The target was a YlxR domain-containing protein.

Target sequence: MRTCVGCRVRAADSELLRVVLVGGDVVPDPRRRMPGRGAWLHPDERCLAKAEKRRAFPRALRAGGAVGVDALRAVLAGGADTGGGIGAGSSRAVEGNRKQVDPS

Starting antibody Fv, numbered sequentially along each chain: VH: QVQLVQSGAEVKKPGASVKVSCKGSGYSFTNSWMHWVRQAPGQRLEWIGEILVSNGDARYNQKFKGRVTLTVDISASTAYMELSSLRSEDTAVYYCARADLIEPIMDIWGQGTLVTVSS VL: DVVMTQSPLSLPVTPGEPASISCRSSQSLVNKVGSTFLNWYLQKPGQSPQLLIYGASKRASGVPDRFSGSGSGTDFTLKISRVEAEDVGVYYCMQELQLPYTFGQGTKVEIK

Predicted structure:
Amino acid sequence: MRTCVGCRVRAADSELLRVVLVGGDVVPDPRRRMPGRGAWLHPDERCLAKAEKRRAFPRALRAGGAVGVDALRAVLAGGADTGGGIGAGSSRAVEGNRKQVDPS
Amino acid sequence: QVQLVQSGAEVKKPGASVKVSCKGSGYSFTNSWMHWVRQAPGQRLEWIGEILVSNGDARYNQKFKGRVTLTVDISASTAYMELSSLRSEDTAVYYCARADLIEPIMDIWGQGTLVTVSS
Amino acid sequence: DVVMTQSPLSLPVTPGEPASISCRSSQSLVNKVGSTFLNWYLQKPGQSPQLLIYGASKRASGVPDRFSGSGSGTDFTLKISRVEAEDVGVYYCMQELQLPYTFGQGTKVEIK
């Protein structure tokens, strides 16, 4: 059992997505392979929004500051082809990317 | 029609650097990892490193740390691998391979770039 | 680094017959939740590698069902139930549990 960092409901591990910090961004770890501290989230946009509002990711992942969630949002918005989806994924190749001077 | 197209073959002298490009098309370039793998003649495949395209954060095989730099240019949908201080044993075909964030497995590979290092 | 060892390194086959390739890892490729991180690639002559099997046993999109993978822990097998001429090339196993990701030596499959 794990607690979703968005809604704070306990759920079976199989129902949650592990996420980890990579270069200052929260990245999905769907195969639960990546090293480092992880957090657990229901794989839906509602729980992502709750986690963002609560600033849950910096605390859960032991980040020194704010974290990016665009990659995670793209996955939860319908996956790799976000060519019009949430966050305007791939079809918005330039708009959301500030050349990622991301402090990562 | 997902594809990765790499820059052409290079011939270099020992001590030089090489920068190989890999242009992705037909998929969400920013929502992926790009891996680099090389294959010396008659040898096994060897993983060099990976870069998270969205933010440029890279992780390297320690064998290459200090000599390899991975970068991305999102506006050009292109990833780069630069290898410095070249030696004859760096002669190899260099491949890029993408991994989707949802299914993070190297499933699409570029055509390869032969880098020859000779004196 | 996780060492990947394949056998045989050379596998001459007759078309229509089965083939089997073994891969052994120096450490378990199963994580704490039971997922397995072993992939198989085929590199046909003059081509880049192509993914055949991931997670030890799952076929990649477009891969014919004559290819199957099995195994867990440290011992893995790729089987081709009926080899075809287009299956010639070098087969590699690869672990993706620990950085650096590592490949086996390759098994060259060729028509005798």

All structures and outcomes here were predicted rather than measured, and real binding may differ.

The first round changed heavy-chain isoleucine 102 to leucine, at a CDR-H3 position that lay against target Val75 and Ala80. The modelled interface improved greatly, and this variant became the current lead. Leucine kept both contacts and added target Pro28 and Ala93, while a shift in pose brought heavy-chain Asn31 onto target Val75. Branching farther from the backbone probably suited this nonpolar patch.

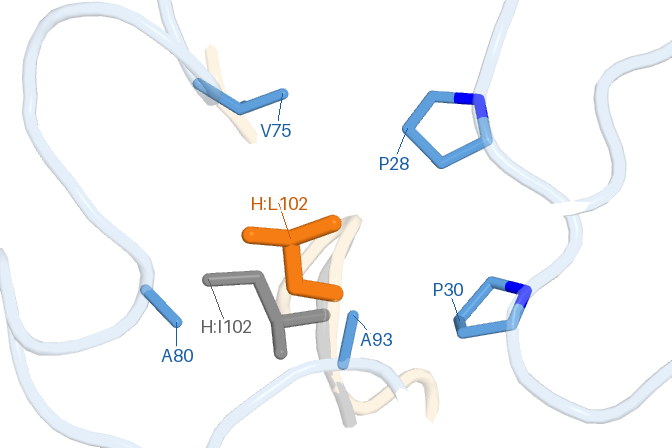
Heavy-chain isoleucine 102 (gray, overlaid on the new pose) to leucine (orange), with target Pro28, Val75, Ala80 and Ala93 in blue. The close-ups each come from a single predicted structure, whose polar contacts are dashed; the description keeps to bonds found in a majority of the models.

Next came heavy-chain serine 54 to phenylalanine, in CDR-H2, where serine only grazed target Ala71. The modelled interface was essentially unchanged, so serine stayed. The ring reached target Asp25, Asp70 and Ala71, but partly acidic surroundings may have offered it little reward.

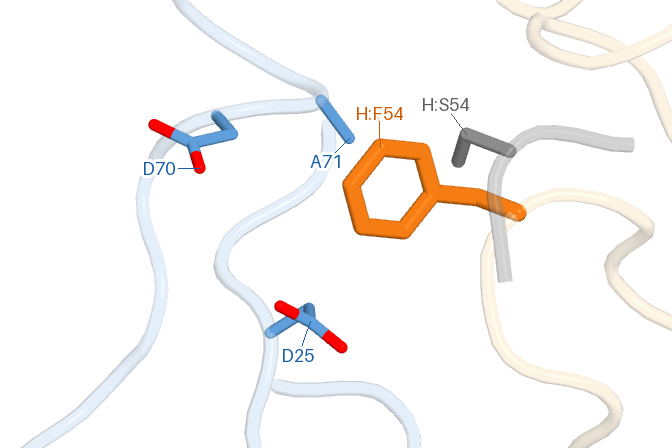
Heavy-chain serine 54 to phenylalanine, with target Asp25, Asp70 and Ala71.

Round three took light-chain glutamate 96 to glutamine. This CDR-L3 glutamate formed a salt bridge with target Arg31 and a backbone hydrogen bond to target Arg33. The modelled interface deteriorated sharply, and the antibody could not be placed reliably. Since glutamine is similar in size but neutral, the lost charge was the likely cause.

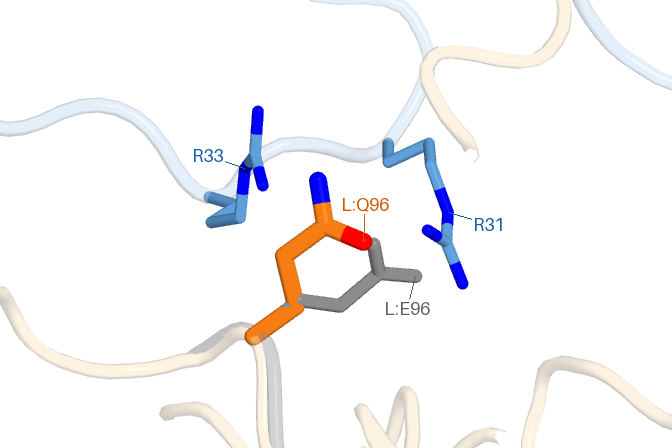
Light-chain glutamate 96 to glutamine, overlaid on the earlier pose, with target Arg31 and Arg33.

Three heavy-chain mutations followed together: leucine 52 to arginine, arginine 59 to lysine and aspartate 107 to asparagine. The originals respectively rested on target Val22, skimmed Met34 and touched Ile86. A large deterioration of the modelled interface left no dependable pose. A charge against nonpolar target Val22 was one plausible cause, though the mutations were not tested separately.

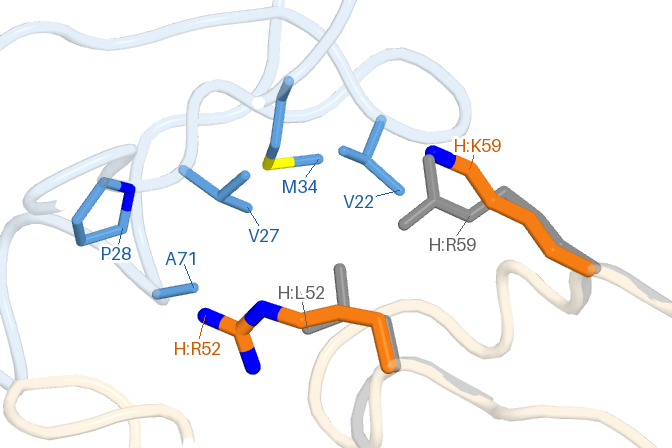
Heavy-chain leucine 52 to arginine and arginine 59 to lysine, with target Val22, Val27 and Met34.

Round five combined heavy-chain asparagine 31 to leucine with light-chain phenylalanine 37 to glutamate and serine 61 to phenylalanine. The asparagine had touched target Val75, the phenylalanine target Arg31 and Arg33, and the serine, faintly, the target loop around Gly87. The modelled interface deteriorated. Heavy-chain Leu31 added target Ala71 and Ala74, and light-chain Glu37 paired with target Arg31, but light-chain Phe61 found no consistent partner. The shifted pose also put light-chain Lys32 near target Arg18, a possible repulsion, but no single mutation could be blamed.

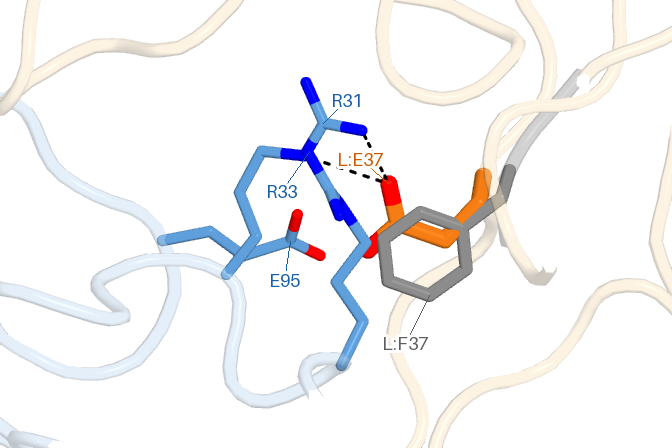
Light-chain phenylalanine 37 to glutamate, with target Arg31 and Arg33.

Heavy-chain aspartate 57 to leucine replaced a CDR-H2 residue lying against target Val22 and Gly23. Here the modelled interface deteriorated. Leucine retained only target Val22, and heavy-chain Trp33 lost its contact with that valine. A polar side chain may better suit the target backbone there.

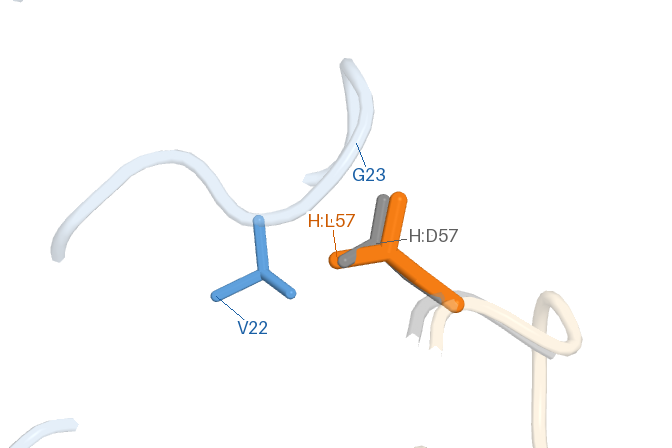
Heavy-chain aspartate 57 to leucine, with target Val22 and Gly23.

In CDR-L1, light-chain valine 33 to aspartate altered a residue that leaned on target Arg32. This improved the modelled interface and was carried into the current lead. With a shift in pose, aspartate formed a salt bridge to that arginine, presumably complementing a charge that valine could only sit beside.

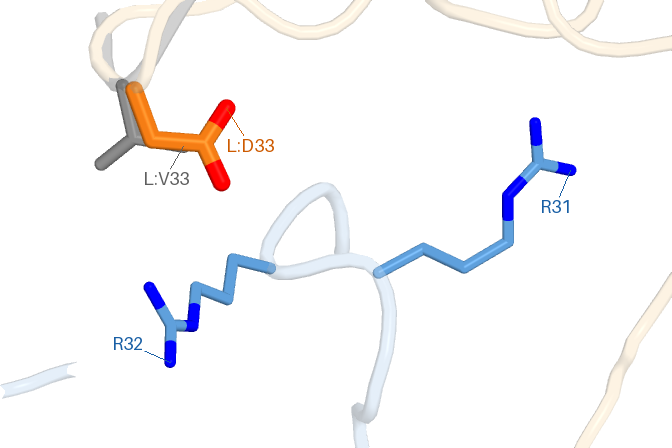
Light-chain valine 33 to aspartate, shown in the new pose with target Arg31 and Arg32.

Round eight changed heavy-chain asparagine 55 to histidine. In CDR-H2, the asparagine hydrogen-bonded to target Asp25 and the backbone of target Val22. The modelled interface deteriorated severely. Histidine made both bonds, so the contacts alone did not explain the result; the pose was different, however, suggesting that the ring did not fit the earlier arrangement.

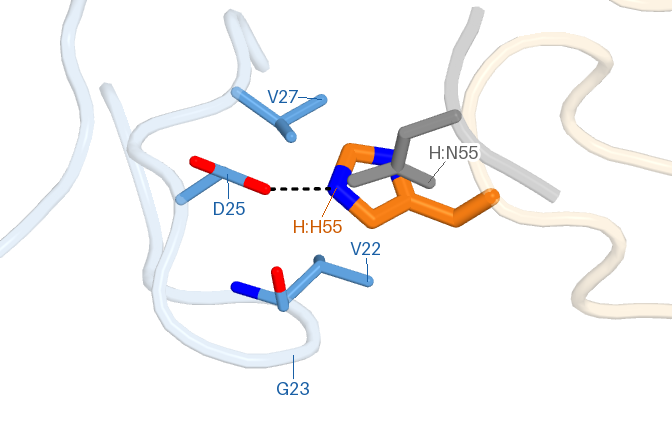
Heavy-chain asparagine 55 to histidine, with target Val22, Gly23 and Asp25.

The next variant joined heavy-chain threonine 30 to arginine and proline 104 to tyrosine with light-chain glutamate 96 to threonine. The original threonine had brushed target Glu95, the proline sat against target Pro30 and Arg31, and the glutamate held target Arg31 and Arg33. The modelled interface deteriorated greatly, with no trustworthy pose. Losing the salt bridge might have sufficed, although replacing a rigid proline could also have disturbed CDR-H3.

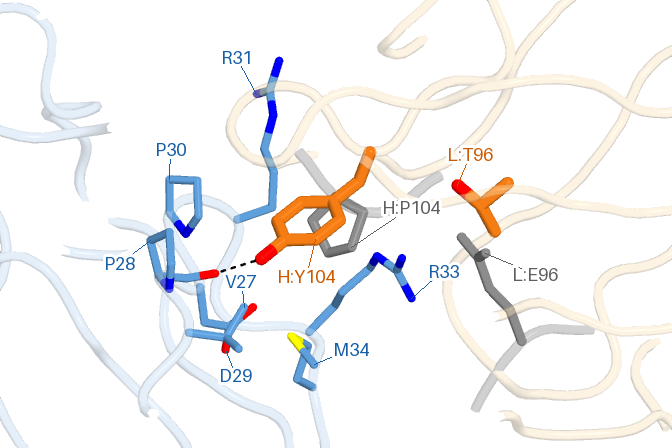
Heavy-chain proline 104 to tyrosine and light-chain glutamate 96 to threonine, with target Pro30, Arg31 and Arg33.

Heavy-chain leucine 101 to asparagine came next, at a CDR-H3 position covering target Pro28 and Val75. Deterioration of the modelled interface was steep, and the antibody's placement became uncertain. A polar amide was probably a poor partner for those two nonpolar side chains.

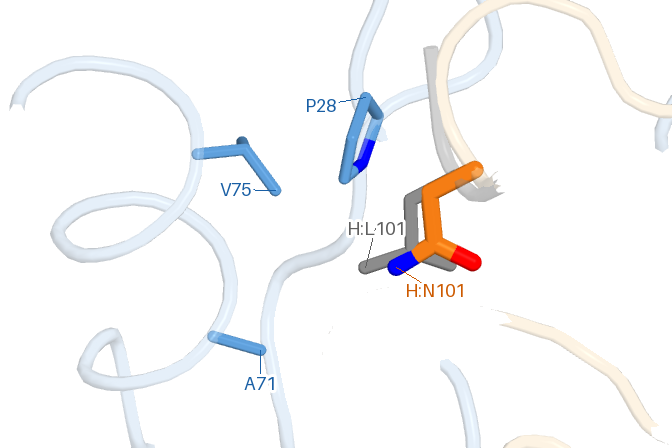
Heavy-chain leucine 101 to asparagine, overlaid on the earlier pose, with target Pro28, Ala71 and Val75.

Round eleven combined heavy-chain leucine 102 to valine with light-chain glutamate 96 to serine and tyrosine 101 to proline. The leucine had contacted target Pro28 and Val75, the glutamate paired with target Arg31, and both light-chain residues hydrogen-bonded to target Arg33. The modelled interface deteriorated drastically, and no reliable pose emerged. Shorter nonpolar reach, the missing charge and the lost tyrosine bond could each have contributed.

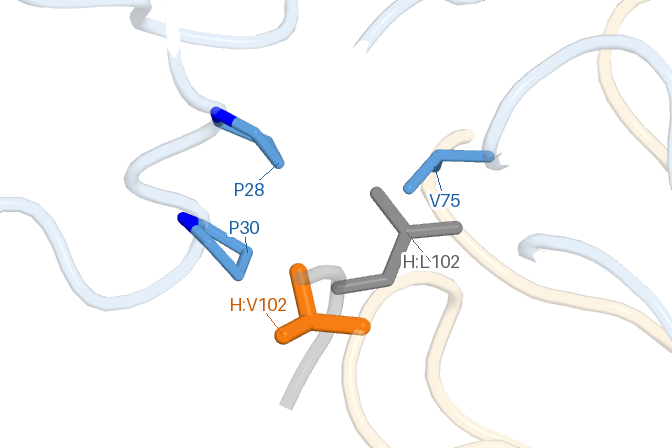
Heavy-chain leucine 102 to valine, with target Pro28, Pro30 and Val75.

Heavy-chain serine 28 to threonine then accompanied light-chain serine 35 to isoleucine and glutamate 96 to aspartate. The heavy-chain serine had no regular partner, while target Arg31 lightly touched the light-chain serine and paired with the glutamate. The modelled interface improved, and all three mutations entered the current lead. Aspartate preserved the salt bridge and the backbone bond to target Arg33, isoleucine settled against target Arg31, and threonine stayed clear. A snugger fit around that arginine may have outweighed the approach of light-chain Asp33 to like-charged target Asp13, but the credit belonged to the combination.

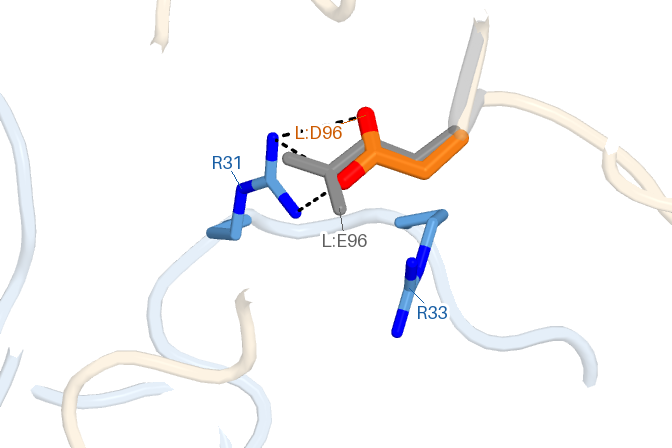
Light-chain glutamate 96 to aspartate, shown in the new pose with target Arg31 and Arg33.

Round thirteen changed heavy-chain leucine 52 to methionine, aspartate 57 to methionine and leucine 102 to tyrosine. The first two had touched target Val22, with the aspartate also bonding to the target Gly23 backbone, and the third spanned target Pro28 and Val75. The modelled interface deteriorated badly. Although heavy-chain Met52 added target Val27, the backbone bond disappeared and the tyrosine missed target Pro28. Either loss might have mattered.

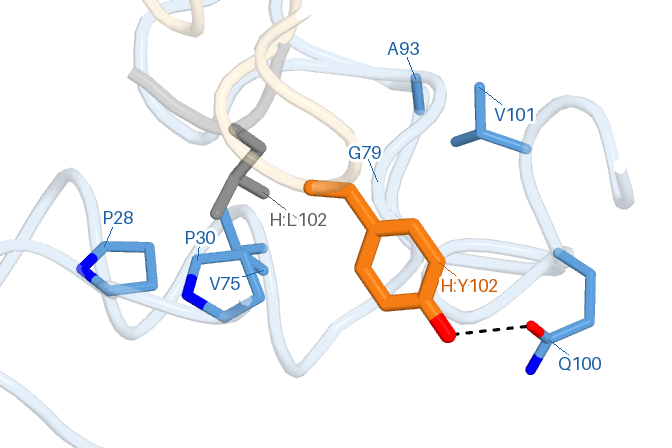
Heavy-chain leucine 102 to tyrosine, with target Pro28, Pro30 and Val75.

Heavy-chain leucine 101 to tyrosine revisited the other leucine on target Pro28 and Val75. The result was a deterioration of the modelled interface. Tyrosine kept both partners and added target Val27 and Ala71, so lost contacts were no explanation. Its bulk may have nudged the antibody into a less favorable pose.

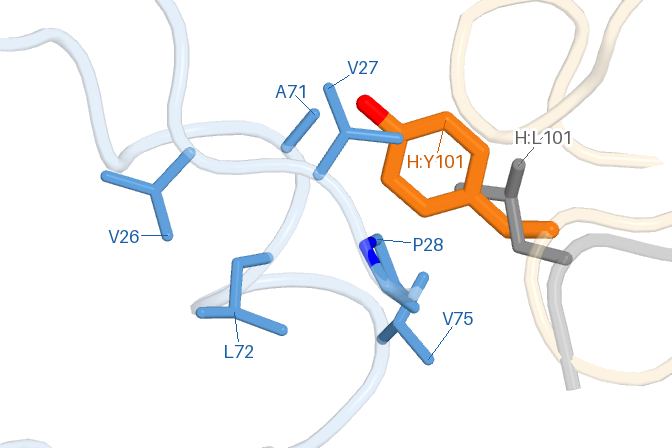
Heavy-chain leucine 101 to tyrosine, with target Val27, Pro28, Ala71 and Val75.

Heavy-chain asparagine 55 to arginine replaced the amide bonded to target Val22 and Asp25. The modelled interface deteriorated sharply. Arginine touched target Asp25 but made neither hydrogen bond, and heavy-chain Leu52 and Asp57 came away from target Val22. Together with the histidine result, this suggested a site suited to a compact polar residue.

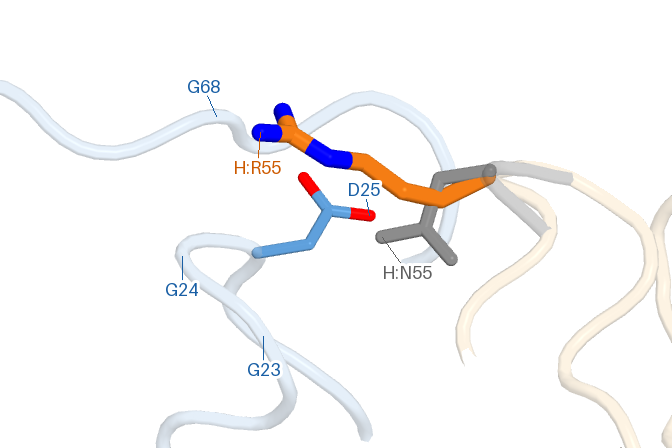
Heavy-chain asparagine 55 to arginine, shown in the new pose with target Gly23, Gly24 and Asp25.

Round sixteen combined heavy-chain isoleucine 105 to leucine with light-chain serine 61 to threonine and tyrosine 101 to asparagine. Their target partners had been Arg31, Gly87 and Arg33, respectively. The modelled interface held about level, and the current lead stood. All three replacements only grazed the target, but new contacts elsewhere, including heavy-chain Tyr27 and Arg98 with target Asp81, may have compensated.

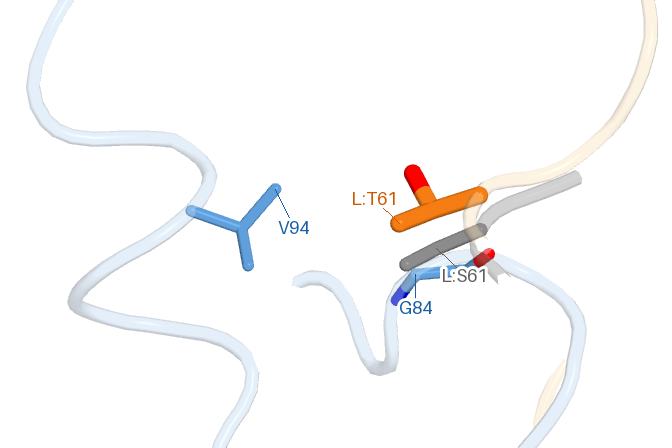
Light-chain serine 61 to threonine, shown in the new pose with target Gly84 and Val94.

Heavy-chain isoleucine 105 to tyrosine changed the same CDR-H3 residue beside target Arg31. It made little difference to the modelled interface and was not kept. Tyrosine maintained the contact and added a hydrogen bond to that arginine, perhaps worth little more than the bonds to water it would replace.

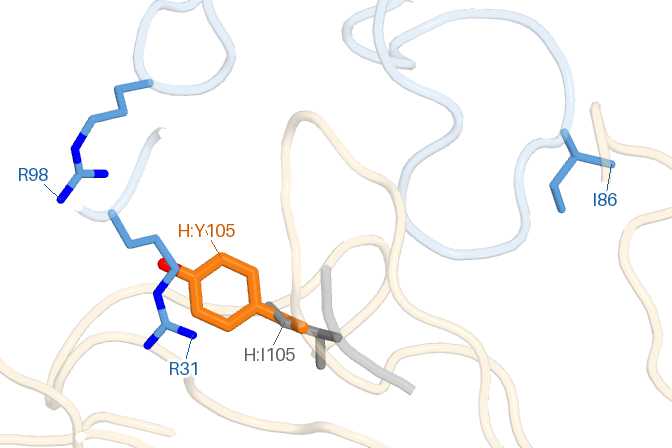
Heavy-chain isoleucine 105 to tyrosine, with target Arg31, Ile86 and Arg98.

The best design was therefore the lead from round twelve. It carried heavy-chain serine 28 to threonine and isoleucine 102 to leucine, plus light-chain valine 33 to aspartate, serine 35 to isoleucine and glutamate 96 to aspartate. Its interface was confidently modelled and greatly improved over the start.

Its sequence: VH: QVQLVQSGAEVKKPGASVKVSCKGSGYTFTNSWMHWVRQAPGQRLEWIGEILVSNGDARYNQKFKGRVTLTVDISASTAYMELSSLRSEDTAVYYCARADLLEPIMDIWGQGTLVTVSS VL: DVVMTQSPLSLPVTPGEPASISCRSSQSLVNKDGITFLNWYLQKPGQSPQLLIYGASKRASGVPDRFSGSGSGTDFTLKISRVEAEDVGVYYCMQDLQLPYTFGQGTKVEIK

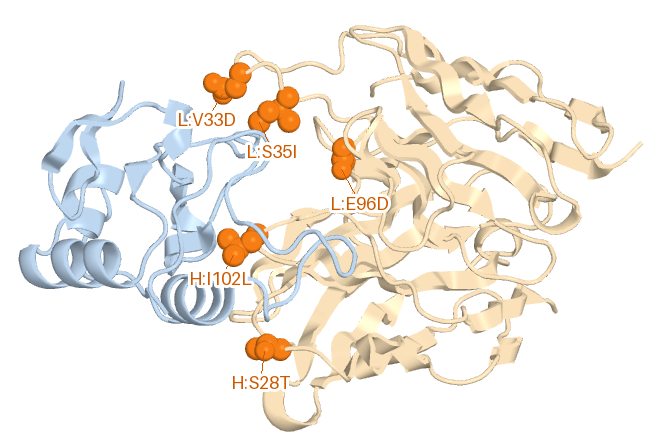
The whole final complex, with the target pale blue, the antibody pale orange and side chains that differ from the start as orange spheres.

Overall, the predictions favored acidic partners for the target's loop of Arg31, Arg32 and Arg33: aspartate or glutamate at light-chain 96 and aspartate at light-chain 33, with light-chain Ile35 and Phe37 and heavy-chain Pro104 lying alongside. Over target Pro28 and Val75, they preferred leucine at both heavy-chain 101 and 102. Along target Val22 to Asp25, they favored the compact hydrogen-bonding heavy-chain Asn55 and Asp57, beside nonpolar heavy-chain Trp33 and Leu52. Heavy-chain 54 and 105 tolerated the changes tried. The predictions argued against neutralizing light-chain 96, enlarging heavy-chain 55, making heavy-chain 57 nonpolar, or putting polar or bulky aromatic side chains on the leucine patch, even when a replacement touched more of the target.